# Nanobody edits against a Bacteroidota HMA domain-containing protein

The target, an HMA domain-containing protein from Bacteroidota: MELLLFRTDIKSKKKVKSLKPTFNNHSEIIKWSIDLEDIDNVLRIEATKKLSEEDVIKLVQLKGFYIKILPD

The starting nanobody, numbered sequentially along the chain: QVKLQESGGGLVQPGGSLRLSCASSVPISSFFFMGWYRQAPGKQRELVAGIFSSGYTGYADSVKGRFTISRDDAKNTVFLQMNSLTTEDTAVYYCNAGLRTSRGSEDYWGQGTQVTVSS

Modelled complex:
């Protein structure tokens, strides 16, 4: 199991809802959440080792959101 | 050395169609992702269509139902079929490919092909 963390511009529950079909139906994503109260709007993904940070970046970019890998 | 070459851009009337191609100098099976970005004047570059090594395809909402991404591994080529074009689709279209490395990934980009939708 891998923990992936990202800074995003996903700032509302409406925007979070738009990602649900993509993330909830993804076989390699175990859990995900977005912290709407964080100034970085951190996206947290628990995933299998088959899912990379770059996979998540492309998925989120397809929905039109900003995303960058959050440094450790 | 990975090289990506786009073709198929041009001038088309609203409602028309174009098919973009992106030829790779290396087998496209080596990429985890191939896709098409576009950038219109004064706007940020946006990802509009992608195909993952898993076979999953995804589209931006603005092009869903009109654009189709596909790949031909034997030709080392990814295609973007663009139908029902509007002036909002006018942009430079860039092919992108992601290659996994031991420490992350590397992105490769074509030089872009202009698509202009105008009466």
């Amino acid at each position: 199991m891998e923990l992936l963390l990202f800074r995003t511009d996903i700032k509302s529950k409406k925007k979070v809802k738009s990602l649900k079909p993509t993330f909830n139906n993804h076989s390699e994503i175990i859990k995900w959440s977005i912290d709407l109260e964080d100034i970085d709007n951190v996206l947290r993904i628990e995933a299998t080792k088959k899912l990379s940070e770059e996979d998540v970046i492309k998925l989120v970019q397809l929905k039109g959101f900003y995303i960058k890998i959050l440094p450790d | 050395q990975v090289k990506l070459q786009e073709s198929g851009g041009g001038l088309v009337q609203p409602g028309g169609s174009l098919r973009l191609s992106c030829a790779s100098s290396v087998p496209i099976s080596s990429f985890f992702f191939m896709g098409w970005y576009r950038q219109a004047p004064g706007k940020q570059r946006e990802l509009v269509a992608g195909i993952f090594s898993s076979g999953y395809t995804g589209y931006a909402d603005s092009v869903k139902g009109r654009f189709t991404i596909s790949r031909d591994d034997a030709k080392n080529t990814v295609f973007l079929q663009m139908n029902s074009l509007t002036t909002e689709d006018t942009a430079v279209y860039y092919c992108n490919a992601g290659l996994r490395t031991s420490r992350g990934s590397e992105d490769y980009w074509g030089q872009g092909t202009q698509v202009t939708v105008s009466s």

Every structure and outcome here is a model's prediction, and none is an experimental measurement.

1. The binder's Arg100, in CDR3, hydrogen-bonds to target Ser52 and forms a salt bridge with Asp55. How would you describe the impact of Arg100 to Asn on predicted binding? Strongly negative, most likely. The mutant has no reliable docked position. Asparagine is shorter and uncharged, so it probably cannot replace arginine's pairing with the acidic side chain.

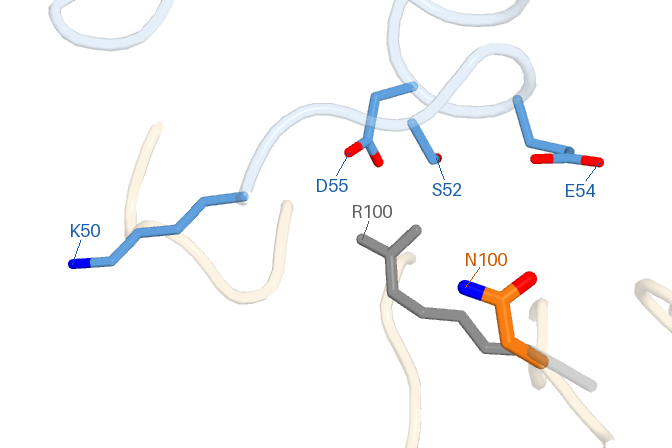
Arg100 to Asn near target Ser52, Glu54 and Asp55, with the old side chain gray, the new one orange and the target's residues blue. These views use one predicted model apiece and draw its polar contacts as dashes; the discussion ignores those that don't recur across predictions.

2. In CDR2, binder Phe52 rests against target Asp55, Lys58 and Leu59, while CDR3's Asn96 hydrogen-bonds to Lys58. Claim: a mutant with Phe52 to Leu and Asn96 to Asp is predicted to bind about as well as the running best. True or false? False; it is predicted to bind far worse, and its placement is uncertain. Leucine offers less packing surface and aspartate adds a charge, but either edit could be responsible.

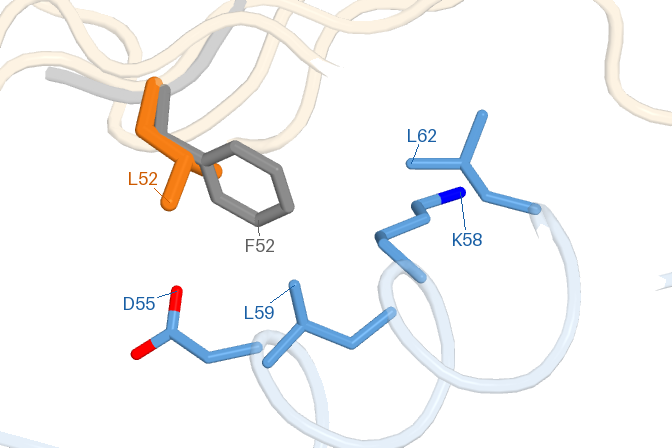
Phe52 to Leu, laid onto the earlier design's pose, beside target Asp55, Lys58, Leu59 and Leu62.

3. The binder's CDR2 glycines, Gly50 and Gly58, each graze target Leu62. Is Gly50 to Leu together with Gly58 to Tyr predicted to enhance affinity, reduce it or leave it alone? To reduce it greatly. No convincing complex emerges. The added bulk may crowd the target helix, though this mutant cannot separate the two positions.

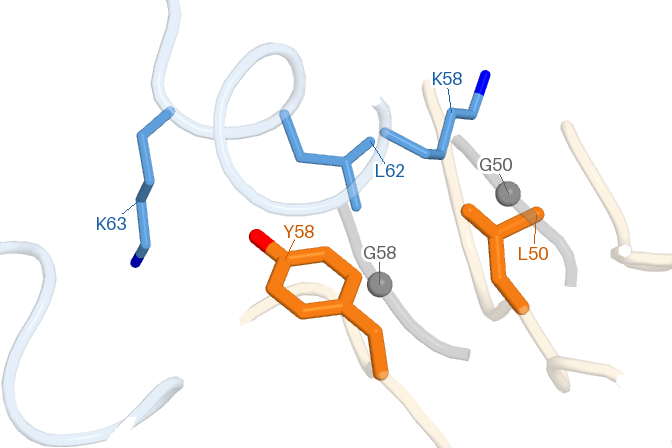
Gly58 to Tyr and Gly50 to Leu, with target Lys58, Leu62 and Lys63.

4. Binder Phe33, in CDR1, lies against target Lys58. What is the expected impact of Phe33 to Gln on binding? Very negative, with no dependable binding geometry. Lysine has a long hydrocarbon stem that packs well on an aromatic ring, and a flexible, polar glutamine is probably a poor substitute for that surface.

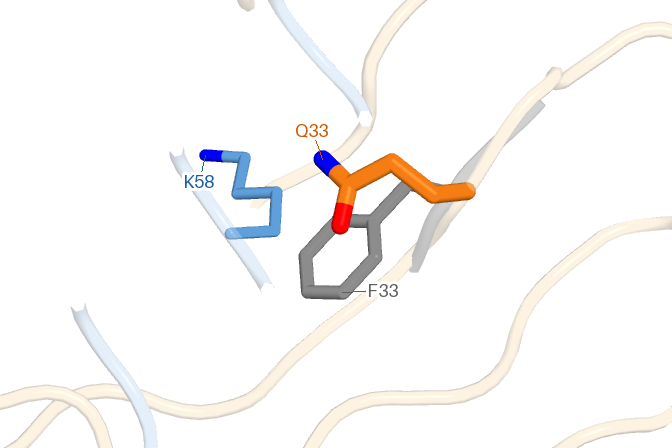
Phe33 to Gln, superposed on the earlier design's pose, next to target Lys58.

5. Binder Gly50 makes only light contact with target Leu62. True or false: with Gly50 to Gln alone, predicted binding roughly matches the running best? False; it is far weaker, and the model cannot settle on a pose. Glycine may matter here because it leaves room for the target and for neighbouring binder side chains.

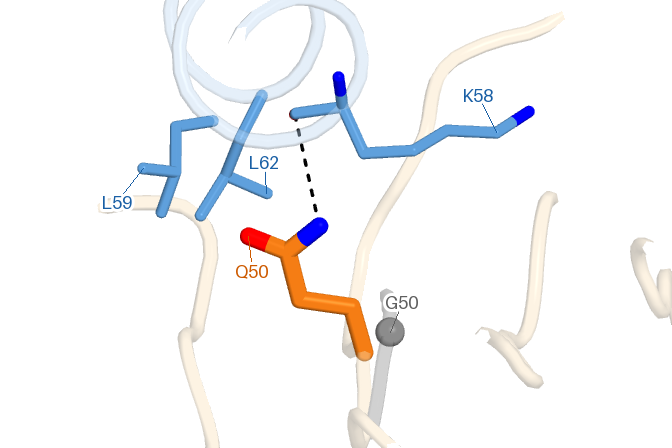
Gly50 to Gln, with target Lys58, Leu59 and Leu62.

6. CDR1's Phe32 packs against target Glu54 and Asp55. Is Phe32 to Leu affinity-enhancing, affinity-reducing or affinity-neutral in the prediction? Affinity-reducing. The mutant is not docked with any certainty. Leucine keeps the hydrophobic character, which suggests that the ring's size or flat shape is what counts.

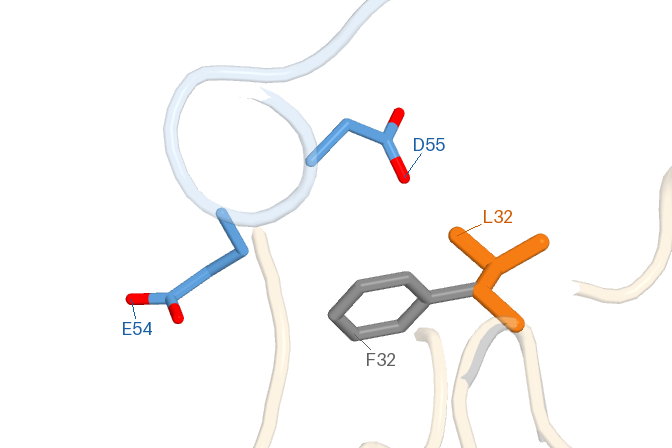
Phe32 to Leu, placed on the earlier design's pose, by target Glu54 and Asp55.

7. Binder Phe32 contacts target Glu54 and Asp55, and binder Phe52 covers Asp55, Lys58 and Leu59. How would you describe the predicted impact of Phe32 to Tyr with Phe52 to Lys? Strongly negative, and no trustworthy pose remains. Tyrosine keeps its ring, whereas lysine removes one and could bring a positive charge near target Lys58. That makes lysine the likelier cause, although the edits are not tested separately here.

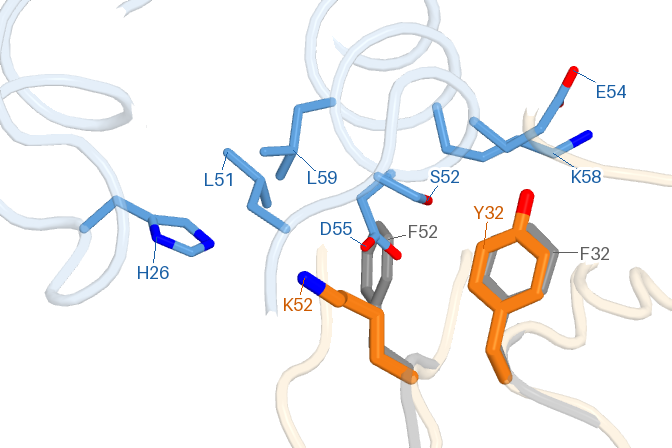
Phe52 to Lys and Phe32 to Tyr, laid onto the earlier design's pose, near target Glu54, Asp55, Lys58 and Leu59.

8. In CDR3, Arg100 engages target Ser52 and Asp55, and Asp107 forms a salt bridge with target Lys58. Claim: Arg100 to Asn with Asp107 to Tyr leaves predicted binding about the same. True or false? False; it is far worse, with no clear docking. Both edits remove a charge that complements the target. Arg100 to Asn already causes a large loss by itself, so little can be inferred about Tyr107.

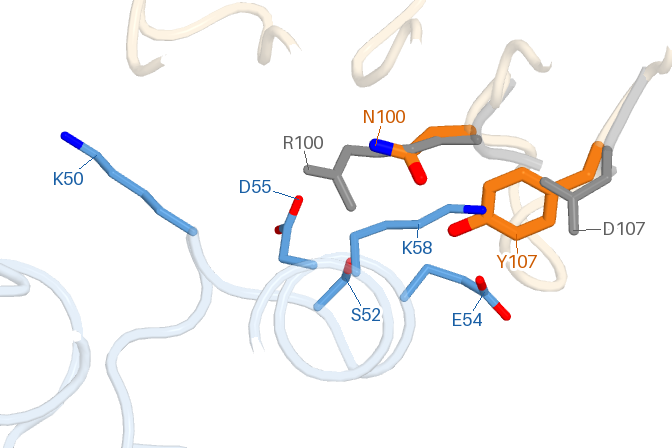
Asp107 to Tyr and Arg100 to Asn, superposed on the earlier design's pose, with target Ser52, Glu54, Asp55 and Lys58.

9. Binder Phe52 sits on target Asp55, Lys58 and Leu59. How would you categorise the predicted effect of Phe52 to Trp on affinity? Affinity-enhancing, and this mutant becomes the running best. Trp52 still packs against Lys58 and Leu59, extends to Leu62 and hydrogen-bonds to Asp55. The indole probably suits this mixed patch because it combines a broad nonpolar face with an NH donor that phenylalanine lacks.

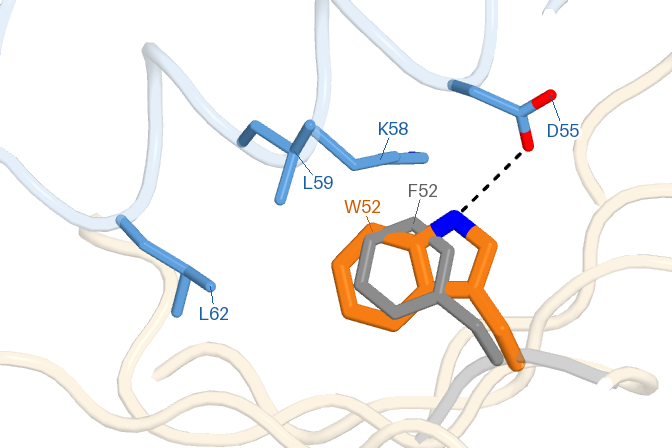
Phe52 to Trp, with target Asp55, Lys58, Leu59 and Leu62.

10. CDR2's Tyr56 leans on target Leu59. What impact is Tyr56 to Arg expected to have on binding? A positive one, most likely, so Arg56 joins Trp52 in the running best. The arginine only brushes target Thr22, His26 and Leu59, and these light contacts do not explain the gain.

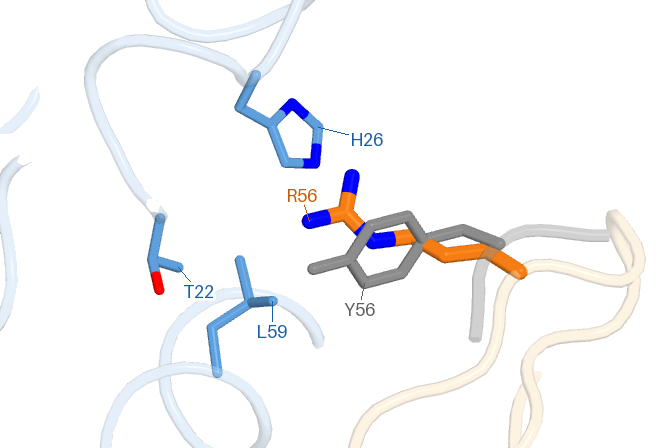
Tyr56 to Arg, with target Thr22, His26 and Leu59.

11. Binder Arg100 still has its hydrogen bond to target Ser52 and its salt bridge to Asp55. True or false: with Trp52 and Arg56 in place, Arg100 to Asn is predicted to bind about as well as the running best? False; it is predicted to bind worse. This time the mutant stays docked, but Asn100 merely grazes Ser52 and both polar interactions are gone. The carried edits may cushion the loss, yet arginine's reach and charge still seem to matter.

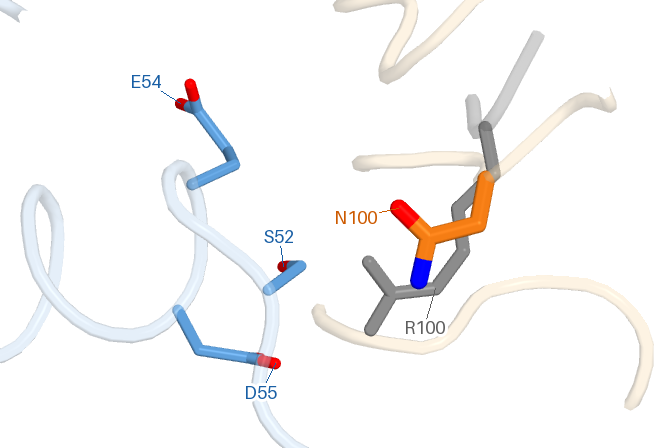
Arg100 to Asn, with target Ser52, Glu54 and Asp55.

12. Binder Phe33 packs against target Lys58, and CDR3's Ser105 touches and hydrogen-bonds to target Glu54. Is Phe33 to Asp with Ser105 to Arg predicted to raise affinity, lower it or leave it unchanged? To lower it sharply, leaving no credible pose. Each new charge looks complementary to its target neighbour, but that does not guarantee a fit. Losing the Phe33 ring is a plausible cause, given the glutamine result, though Arg105 may contribute.

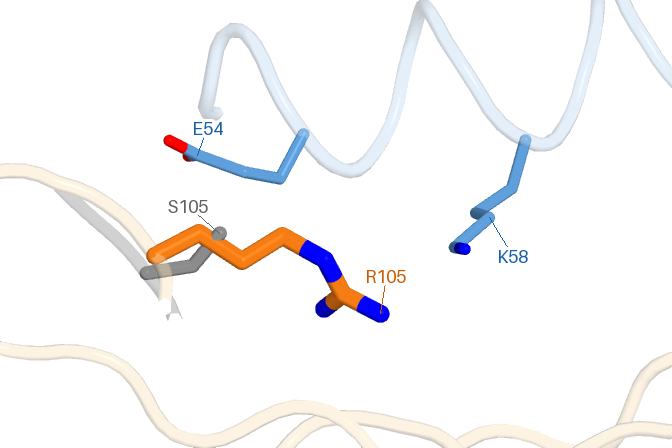
Ser105 to Arg, placed on the earlier design's pose, near target Glu54 and Lys58.

13. In the running best, binder Phe32 rests on target Glu54. How would you describe the predicted impact of Phe32 to Val? Negative. Val32 makes no lasting contact with the target, and binder Arg100 also loses its hydrogen bond to Ser52 and its salt bridge to Asp55. The ring may therefore help hold CDR3 in position as well as touching the target.

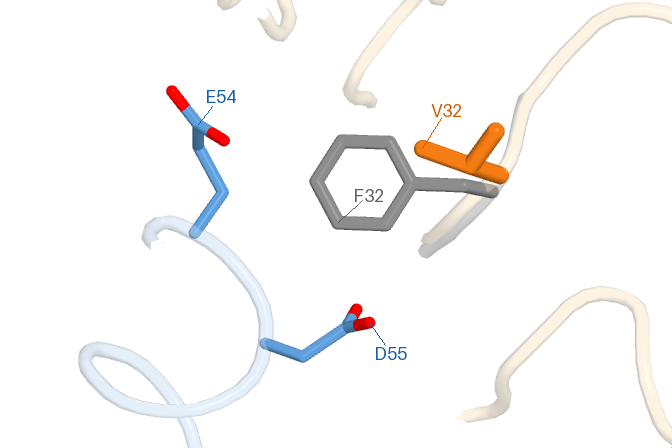
Phe32 to Val, with target Glu54 and Asp55.

14. Binder Tyr59, in CDR2, lightly touches target Leu62, and binder Asn96 hydrogen-bonds to target Lys58. Claim: Tyr59 to Leu with Asn96 to Tyr makes little difference to predicted binding. True or false? False; the mutant is predicted to bind better, and both edits enter the running best. The binder's new Leu59 still only skims Leu62, while Tyr96 packs against Lys58 in place of the hydrogen bond. Another ring beside that lysine is a plausible benefit, but neither edit is tested alone.

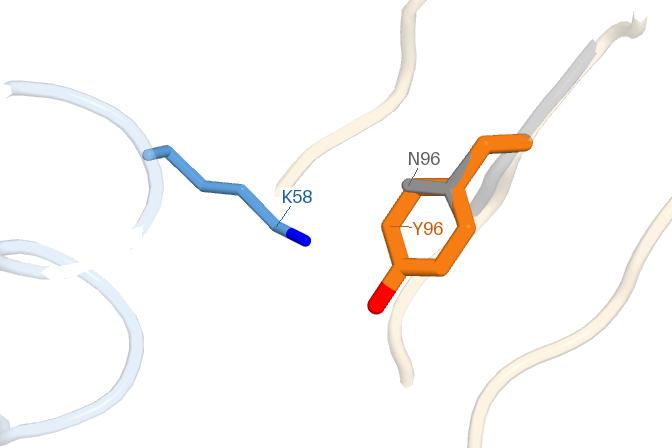
Asn96 to Tyr, with target Lys58.

15. Binder Phe32 continues to pack against target Glu54. Categorise Phe32 to Tyr, on its own, by its predicted effect on affinity. Affinity-neutral, or nearly so, and the running best keeps phenylalanine. Tyr32 packs against Glu54 just as before. Set beside leucine and valine, this suggests that the position needs an aromatic ring and gains nothing from a hydroxyl. It also points toward Lys52 as the trouble in mutant 7, although the background differs.

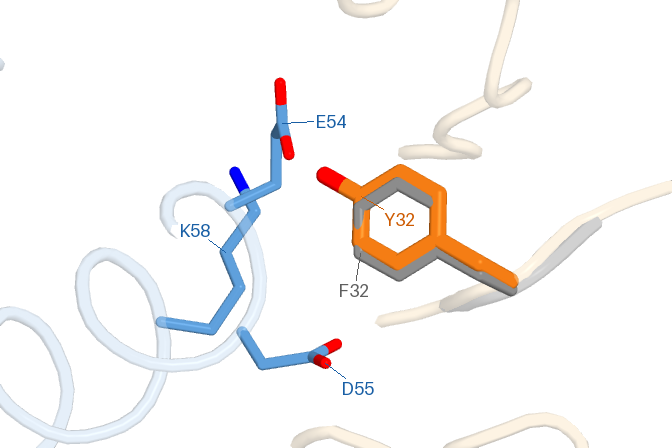
Phe32 to Tyr, with target Glu54, Asp55 and Lys58.

16. Binder Gly58 just reaches target Leu62. What is the expected impact of Gly58 to Phe on binding? Strongly negative, most likely; the model finds no secure placement. A ring beside a leucine might seem attractive, but there may be no room for a side chain here, or the binder's backbone may depend on glycine's flexibility.

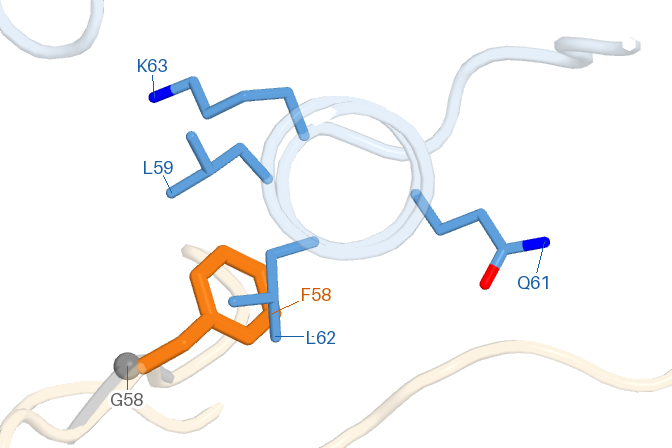
Gly58 to Phe, laid onto the earlier design's pose, near target Leu59, Gln61, Leu62 and Lys63.

17. CDR3's Ser102 has no persistent contact with the target. True or false: the Ser102 to Arg mutant and the running best are predicted to bind about equally? True, and serine stays. Arg102 finds no regular partner either, so the added charge probably lies too far from the target to matter.

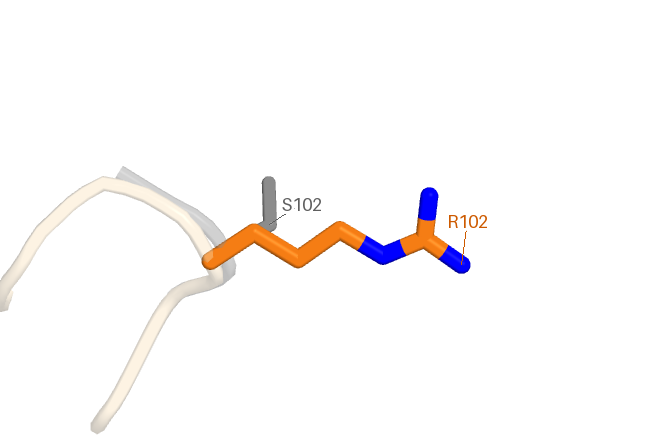
Ser102 to Arg, with no target residue close enough to be drawn.

18. Binder Gly58 lies at the edge of contact with target Leu62. Is Gly58 to Ser predicted to be affinity-enhancing, affinity-reducing or affinity-neutral? Strongly affinity-reducing, with no well-defined complex. Since even serine is rejected, the result suggests either a very close approach to the target or a backbone shape that needs glycine.

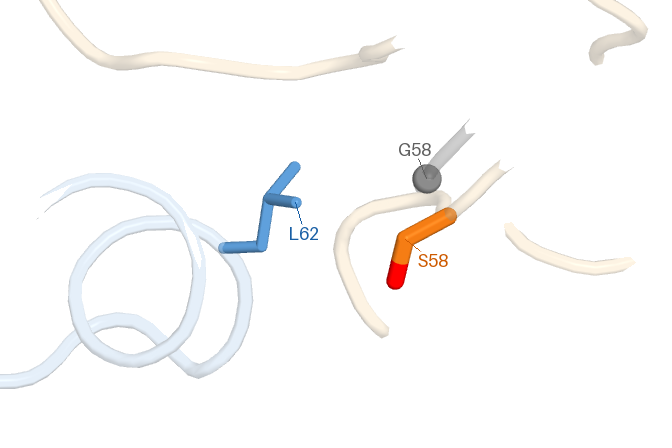
Gly58 to Ser, with target Leu62.

The overall best is mutant 14, which carries Phe52 to Trp, Tyr56 to Arg, Tyr59 to Leu and Asn96 to Tyr. It is predicted to bind far better than the starting nanobody, though confidence in its modelled interface is only moderate.

Its sequence: QVKLQESGGGLVQPGGSLRLSCASSVPISSFFFMGWYRQAPGKQRELVAGIWSSGRTGLADSVKGRFTISRDDAKNTVFLQMNSLTTEDTAVYYCYAGLRTSRGSEDYWGQGTQVTVSS

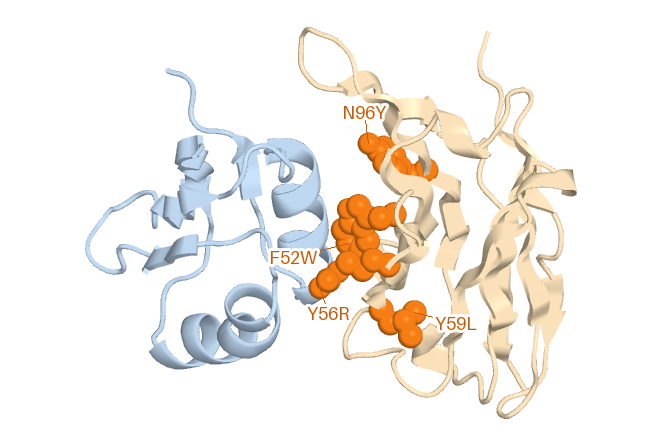
The whole final complex, with the target pale blue, the binder pale orange and the side chains that differ from the start as orange spheres.

What does this target want from a binder? The predictions favor aromatic packing along the helical face from Glu54 to Leu62, especially around Lys58, which meets binder Phe33, Trp52 and Tyr96. Tryptophan does best among the residues tried at binder position 52, probably because it covers target Leu59 and Leu62 while donating a hydrogen bond to Asp55. Position 32 favors phenylalanine or tyrosine against target Glu54. Position 100 favors arginine, which in the final design hydrogen-bonds to target Ser52 and forms salt bridges with Glu54 and Asp55. Arg56 is favored for unclear reasons, and binder Leu59 and Tyr96 are supported only as a pair.

The framework also contributes, though no mutant tests it. Binder Tyr37 hydrogen-bonds to target Lys58 and Gln61, and Leu47 packs against those residues and Leu62. Binder Asp61 pairs with target Lys63, while binder Lys64 puts a like charge nearby.

The predictions argue against replacing the binder's glycines at 50 and 58, exchanging the rings at 32, 33 and 52 for non-aromatic side chains, or giving up Arg100.